# Mutating a minibinder against a bacterial nucleotidyl transferase domain protein

The target was a bacterial protein containing a polymerase nucleotidyl transferase domain. Its binding site combined a partly hydrophobic helix face, neighbouring strands and several acidic side chains.

Target sequence: MEQKEILEGLRVYKKRFSKQYGILDIGVFGSVARGDYDNESDVDIVVRLQKQDLFLLAGLKYDLEETFHRSIDIVAYRDTMNPFLKKRIDREAVYV

Starting 81-residue binder: QESLEERIRRLYRNRREERRAKRENKRLIEENRDEFEALSEEDLERMLELIDLYIQWVEARKSGDRARARALYREMRRILQ

Predicted starting complex, target first:
């Protein structure tokens, strides 16, 4: 699955569910964002949520794994997140 | 003052299942530790149930058992409601 297909799938997902789940923004980072992934790599997803909710975040992970049939690593973007991860996301992330 | 790790260990039936759950959900746990630590006992039990279902769901997908995978996914969504 190519980056373009992943981004389009995220765009469709955001459009359908952003109101229901309070998704302010969603994108990819890591190998998919850089274009240096393989078919077995996890897809690194970053999401900005209206309300921080652990069950919602888990549900998003499960929905996206069902949608893409790929392992998803998801993180909620927060000012207080791991600073090295935050910096990497700020540099790399491709939002839809 | 029981740590998150002690709470998780107490709620799992065995060490093998505990280690697999932690491995399969490493990013979720590590990047959201404060939120996990703040969960009530009831909500932690619910989250661990979801994680156990997720592990079974992944296994069903790997084995090509599509009917079981769909049933597990529906159960996961029901718990999230």
């Amino acid at each position: 699955m190519e980056q373009k297909e992943i981004l389009e799938g995220l765009r469709v997902y955001k459009k359908r569910f952003s109101k229901q789940y309070g998704i302010l923004d969603i994108g990819v980072f890591g190998s998919v964002a850089r274009g240096d992934y393989d078919n077995e790599s996890d897809v690194d997803i970053v999401v900005r949520l209206q309300k921080q909710d652990l069950f919602l975040l888990a549900g998003l992970k499960y929905d996206l794994e069902e949608t893409f049939h790929r392992s998803i690593d998801i993180v909620a973007y927060r000012d207080t997140m791991n600073p090295f991860l935050k910096k990497r996301i700020d540099r790399e992330a491709v939002y839809v | 003052q029981e740590s998150l790790e002690e709470r998780i260990r107490r709620l799992y039936r065995n060490r093998r299942e505990e280690r697999r759950a932690k491995r399969e959900n490493k990013r979720l746990i590590e990047e959201n530790r404060d939120e996990f630590e703040a969960l009530s006992e009831e909500d932690l039990e619910r989250m661990l149930e979801l994680i156990d279902l997720y592990i079974q769901w992944v296994e069903a997908r790997k084995s090509g058992d599509r009917a079981r995978a769909r049933a597990l996914y529906r159960e996961m969504r029901r718990i999230l409601q």

All structures and outcomes here were computed rather than measured, so they are plausible but untested. Each mutant was made from, and compared with, the best design so far, the incumbent. Mutations always refer to the binder, and three-letter residue names to the target unless assigned to the binder.

## 1. L28I+E35F+I51V

The binder's Leu28 lay against Leu57, its Glu35 touched Leu54 and paired with Arg78, and its Ile51 grazed Tyr62. With these mutations, it became a far weaker predicted binder. No reliable pose emerged, so the lost charge pair was only a suspect.

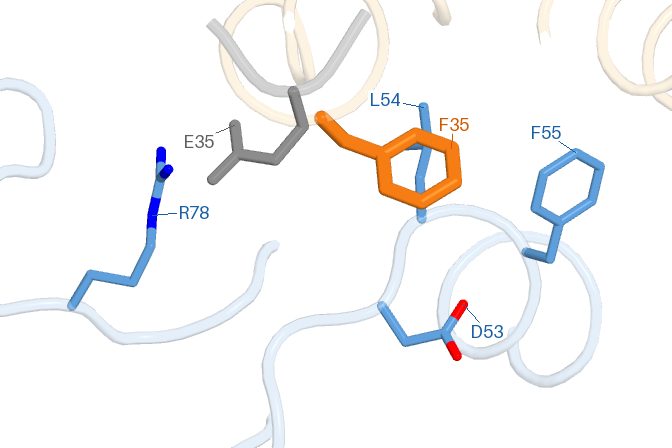
E35F overlaid on the earlier pose near Leu54 and Arg78, with the old side chain gray, the new orange and target residues blue. In every panel, a dashed line is a polar contact in that particular model; the description keeps to bonds found in a majority of the models.

## 2. F36Q+R46L+I51M

The original side chains touched Leu54, Phe55 and, faintly, Tyr62, respectively. All told, this mutant was predicted to bind far more weakly. It could not be placed confidently; glutamine may have been poor cover for hydrophobic Leu54.

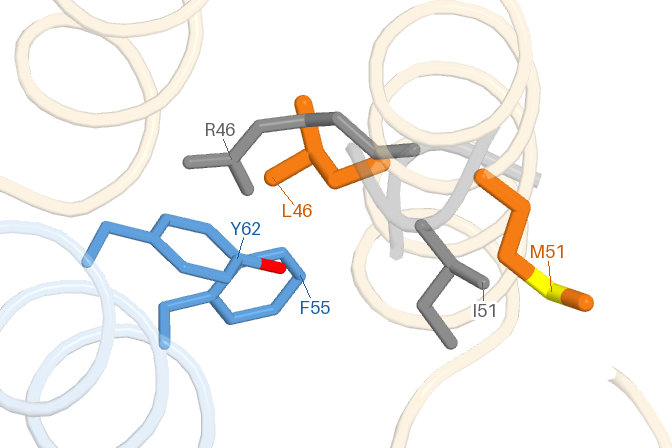
I51M and R46L overlaid on the earlier pose, beside Phe55 and Tyr62.

## 3. Y54H+W57F+R61I

On binder helix 3, the two aromatics covered Lys61, Tyr62, Glu65 and Glu66, while the arginine paired with Glu65. The mutations made predicted binding weaker. Histidine kept a hydrogen bond to Glu65, but phenylalanine reached only Glu66 and isoleucine made no lasting contact, suggesting that the smaller side chains covered too little.

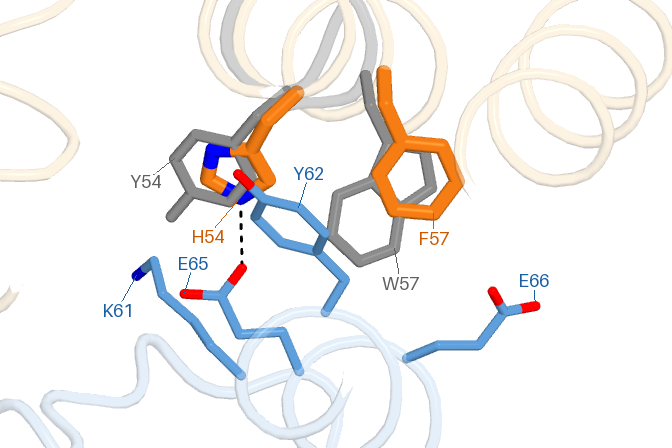
Y54H and W57F with Lys61, Tyr62, Glu65 and Glu66.

## 4. E35R+F36Y+R77H

Binder positions 35 and 77 formed salt bridges to Arg78 and Asp63, and position 36 rested on Leu54. Once mutated, the design became a much weaker binder in the model. It had no dependable pose, plausibly because one bridge had turned repulsive and mostly neutral histidine could not sustain the other.

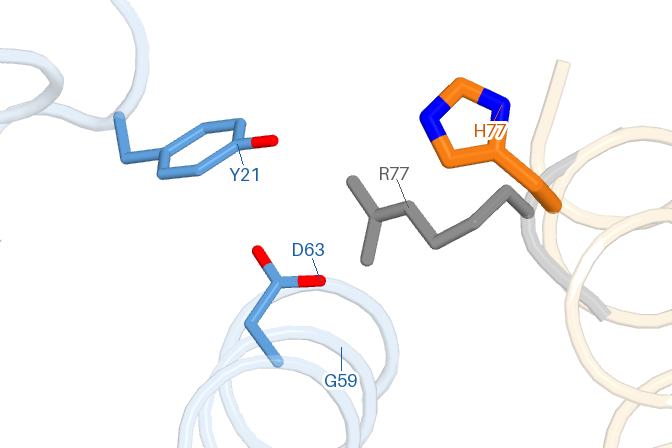
R77H overlaid on the earlier pose, near Tyr21, Gly59 and Asp63.

## 5. E24S+E35D+R77K

The binder's Glu24 had no steady partner, its Glu35 met Leu54 and Arg78, and its Arg77 bonded to Tyr21, Asp63 and the Gly59 backbone. Overall, this mutant was predicted to bind far more strongly, and it became the incumbent.

Aspartate kept both contacts and added a hydrogen bond to Gln52, lysine retained only the Asp63 bridge, and serine brushed Lys61. The binder's Leu28 also reached Ala58, and its Asn32 bonded to Gln52. Helix 2 may have seated better, though no single mutation could be credited.

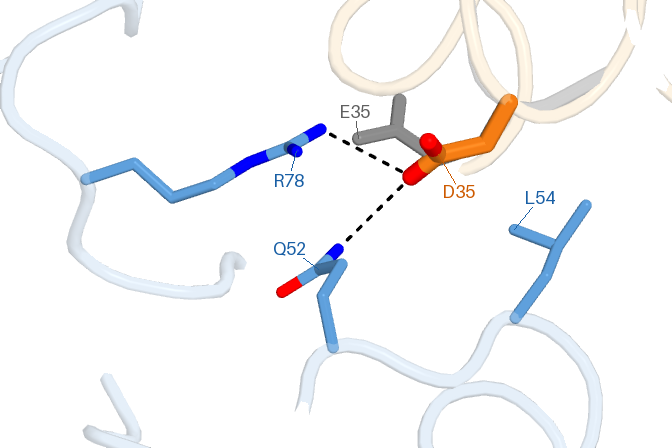
E35D with Gln52, Leu54 and Arg78.

## 6. M47F+R61K+Y73F

The binder's Met47 covered Leu54 and Phe55, its Arg61 now bonded to His69 and the Glu65 backbone, and its Tyr73 bonded to Asp63 and touched Glu66. The mutations left predicted binding about the same. The new rings reached Ala58 and Tyr62, respectively, while lysine only grazed Glu65, so gains and losses perhaps cancelled.

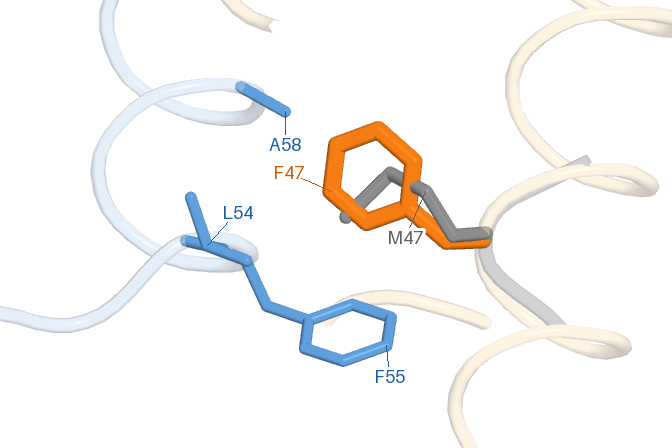
M47F with Leu54, Phe55 and Ala58.

## 7. L28F+D35M+Y73F

The binder's Leu28 touched Leu57 and Ala58, its Asp35 met Gln52, Leu54 and Arg78, and its Tyr73 bonded to Asp63. With these mutations, the design became a tighter predicted binder and the new incumbent.

The ring at 28 added Leu54, Lys61 and Ile74, methionine lay along Gln52, Asp53, Leu54, Ala76 and Arg78, and the ring at 73 met Tyr62 and Glu66. Broader packing from helix 2 probably outweighed the surrendered salt bridge.

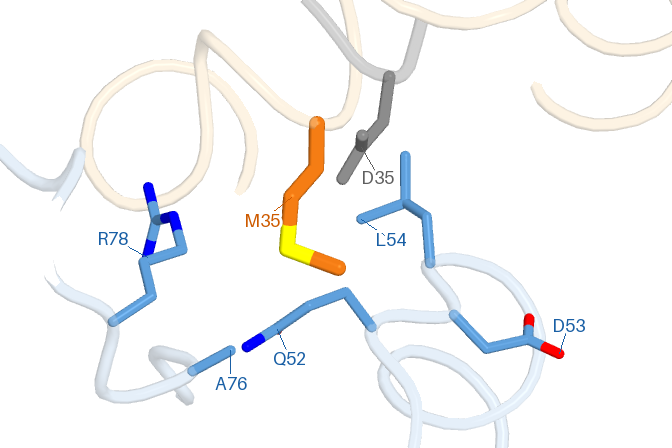
D35M with Gln52, Asp53, Leu54, Ala76 and Arg78.

## 8. F28L+R46V+R61Y

The binder's Phe28 spanned the target helix and Ile74, its Arg46 touched Phe55, and its Arg61 held Glu65 and His69. All told, modelled binding was far weaker. Leucine kept only Lys61 and tyrosine found no steady partner, although valine still met Phe55. Lost packing and lost hydrogen bonds may both have contributed.

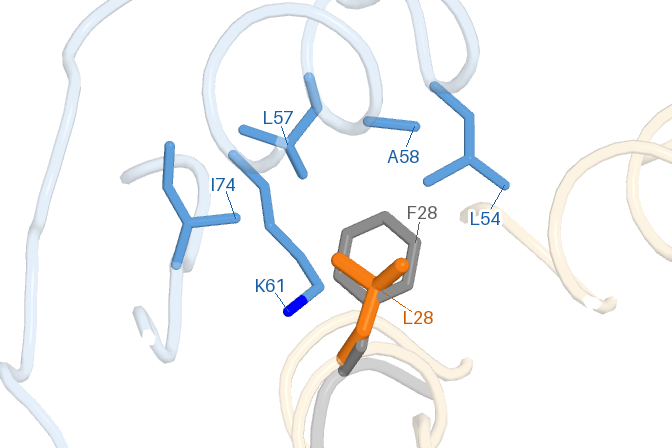
F28L with Leu54, Leu57, Ala58, Lys61 and Ile74.

## 9. W57Y+F73V+L80Y

The binder's Trp57 leaned on Glu65 and Glu66, while its Phe73 and Leu80 shared Tyr62. The mutations weakened predicted binding. Tyrosine at 57 hydrogen-bonded to Glu66, but both other positions lost Tyr62, suggesting that covering this ring mattered.

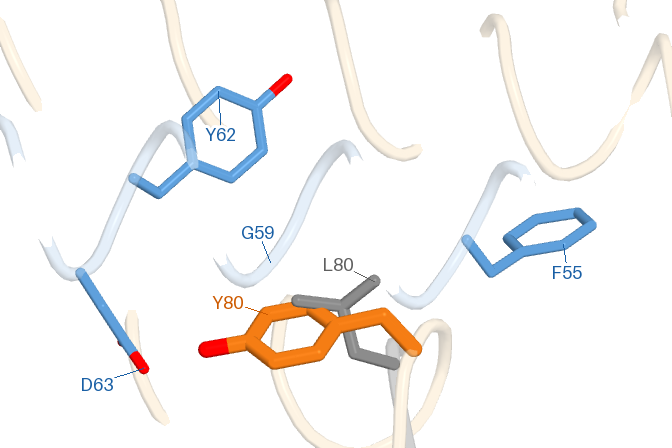
L80Y with Phe55, Gly59, Tyr62 and Asp63.

## 10. M35Y+M47N+F73I

Both methionines touched Leu54, and the phenylalanine met Tyr62 and Glu66. Once they were replaced, predicted affinity fell sharply. The pose shifted: tyrosine lost Ala76 and Arg78, asparagine lost Leu54, and the binder's Arg27 lost its bridges to Asp44 and Asp73. Altered packing apparently disturbed the wider interface.

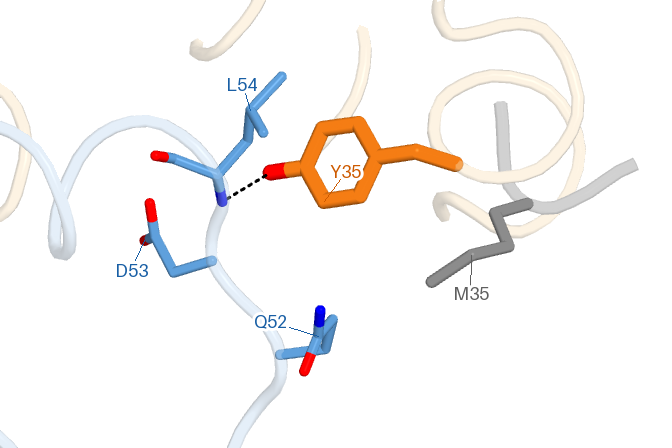
M35Y near Gln52, Asp53 and Leu54, with the old binder overlaid on the new pose.

## 11. R27E+L39Y+R61E

The binder's Arg27 paired with Asp44 and Asp73, its loop residue Leu39 touched Leu54, and its Arg61 held Glu65 and His69. This mutant was expected to bind far more weakly. No convincing pose remained, consistent with repulsion between the new glutamates and the acidic patches.

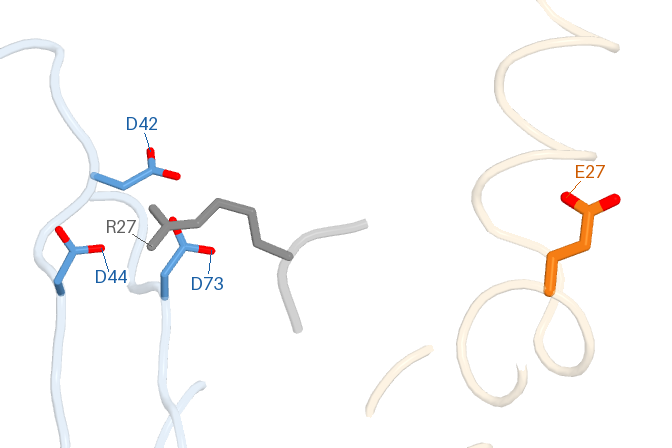
R27E overlaid on the earlier pose, near Asp42, Asp44 and Asp73.

## 12. R27Y+N32M+L80K

The binder's Arg27 bridged the aspartates, its Asn32 hydrogen-bonded to the Ile74 and Ala76 backbone, and its Leu80 covered Phe55, Gly59 and Tyr62. The mutations made computed binding much weaker. Placement was uncertain, but methionine could hardly replace the amide's bonds, and lysine probably suited the hydrophobic patch poorly.

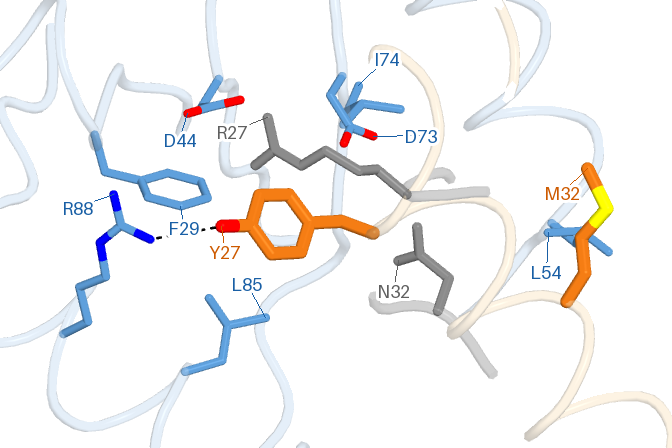
R27Y and N32M near Asp44, Leu54, Asp73 and Ile74.

## 13. R27K+L39I+L50V

The arginine paired with Asp44 and Asp73, and the leucines touched Leu54 and Tyr62, respectively. Once mutated, the binder was predicted to be neither tighter nor weaker, and the incumbent stayed. Lysine kept both bridges, valine kept Tyr62 and isoleucine skimmed Leu54, suggesting that the essential chemistry survived.

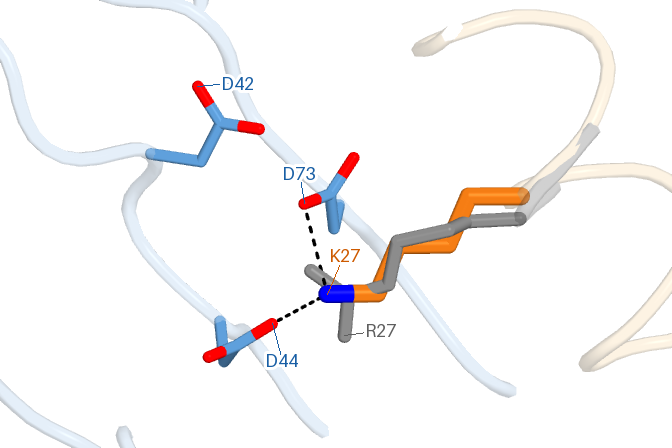
R27K with Asp42, Asp44 and Asp73.

## 14. F36Y+R61S+F73I

The binder's Phe36 touched Leu54, its Arg61 held Glu65 and His69, and its Phe73 met Tyr62 and Glu66. Altogether, this mutant bound far more weakly in the model. Tyrosine kept Leu54, but serine disengaged, isoleucine merely brushed Glu66, and the binder's Lys77 lost Asp63. The acidic end of the target helix was probably held less well.

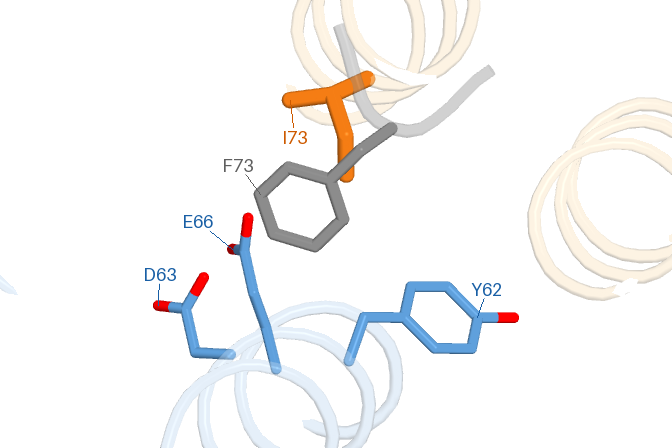
F73I with Tyr62, Asp63 and Glu66.

## 15. R27L+N32I+R61A

These polar side chains had bonded to the aspartate pair, the strand backbone, and Glu65 and His69, respectively. Replacing them made predicted binding far weaker. No trustworthy pose was found, perhaps because hydrocarbon side chains could supply none of those bonds.

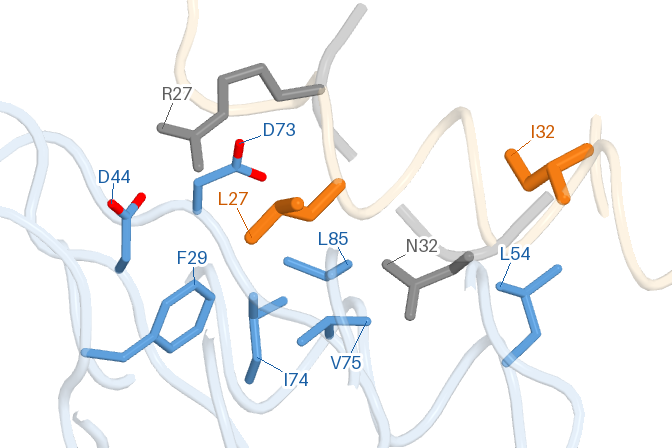
R27L and N32I near Asp44, Asp73, Ile74 and Val75.

## 16. R27K+F36V+L50I

The outgoing residues met the aspartate pair, Leu54 and Tyr62, respectively. With these mutations, the design became a weaker predicted binder. All three positions kept their partners, and isoleucine added Phe55, so their contacts did not explain the result. Elsewhere, the binder's Phe28 lost Lys61 and its Met35 lost Ala76, hinting at an indirect effect.

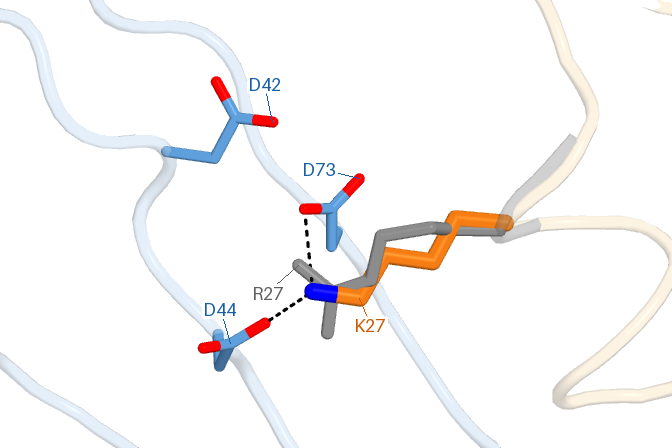
R27K beside Asp42, Asp44 and Asp73.

## 17. F36I+L50D+F73H

The binder's Phe36 rested on Leu54, and its Leu50 and Phe73 on Tyr62. All told, predicted binding was far weaker. Isoleucine kept Leu54, but neither aspartate nor histidine made lasting contact, probably leaving Tyr62 short of hydrophobic cover.

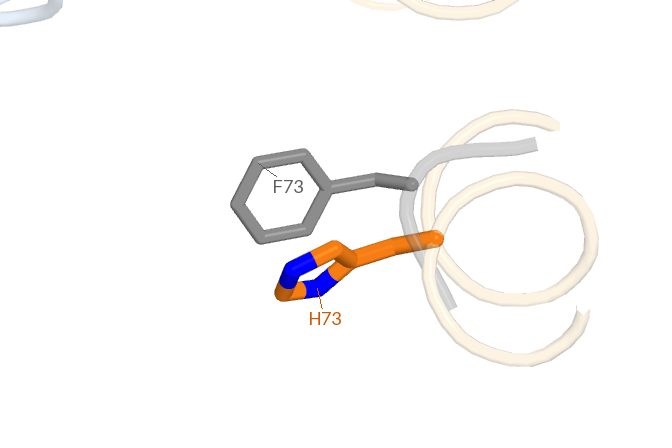
F73H with the old binder overlaid on the new pose and no target residue close enough to draw.

## What the target wants from a binder

The best design was mutant 7, carrying E24S+L28F+E35M+Y73F+R77K relative to the start, and it was predicted to bind far more strongly than the original.

Final sequence: QESLEERIRRLYRNRREERRAKRSNKRFIEENRDMFEALSEEDLERMLELIDLYIQWVEARKSGDRARARALFREMKRILQ

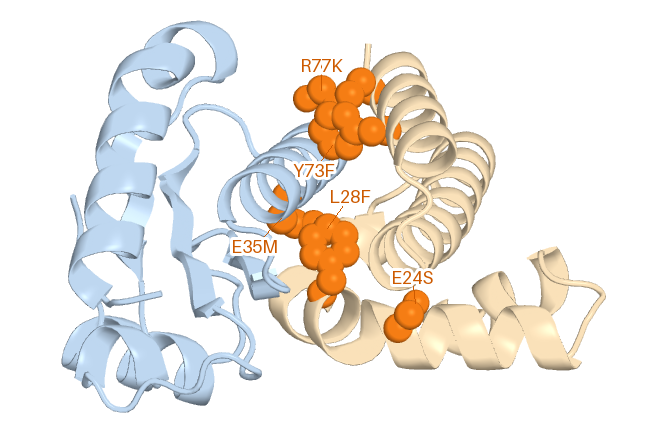
The final complex, with the target pale blue, the binder pale orange and the changed side chains as orange spheres.

The predictions favored a hydrophobic centre. The binder's Phe28 and Met35 spanned the target's helix and strand, its Phe36 and Met47 covered Leu54, and its Leu50, Tyr54, Phe73 and Leu80 surrounded Tyr62, with its Trp57 against Glu65 and Glu66.

Around that centre they favored polar partners: arginine or lysine at 27 for Asp44 and Asp73, asparagine at 32 for the strand backbone, arginine or perhaps lysine at 61 near Glu65, and lysine at 77 for Asp63. They disfavored acids facing acidic patches, polar residues in the centre, nonpolar replacements for the polar partners, and aliphatic replacements for the phenylalanines. Since mutations always came in groups, each positional preference remained an inference.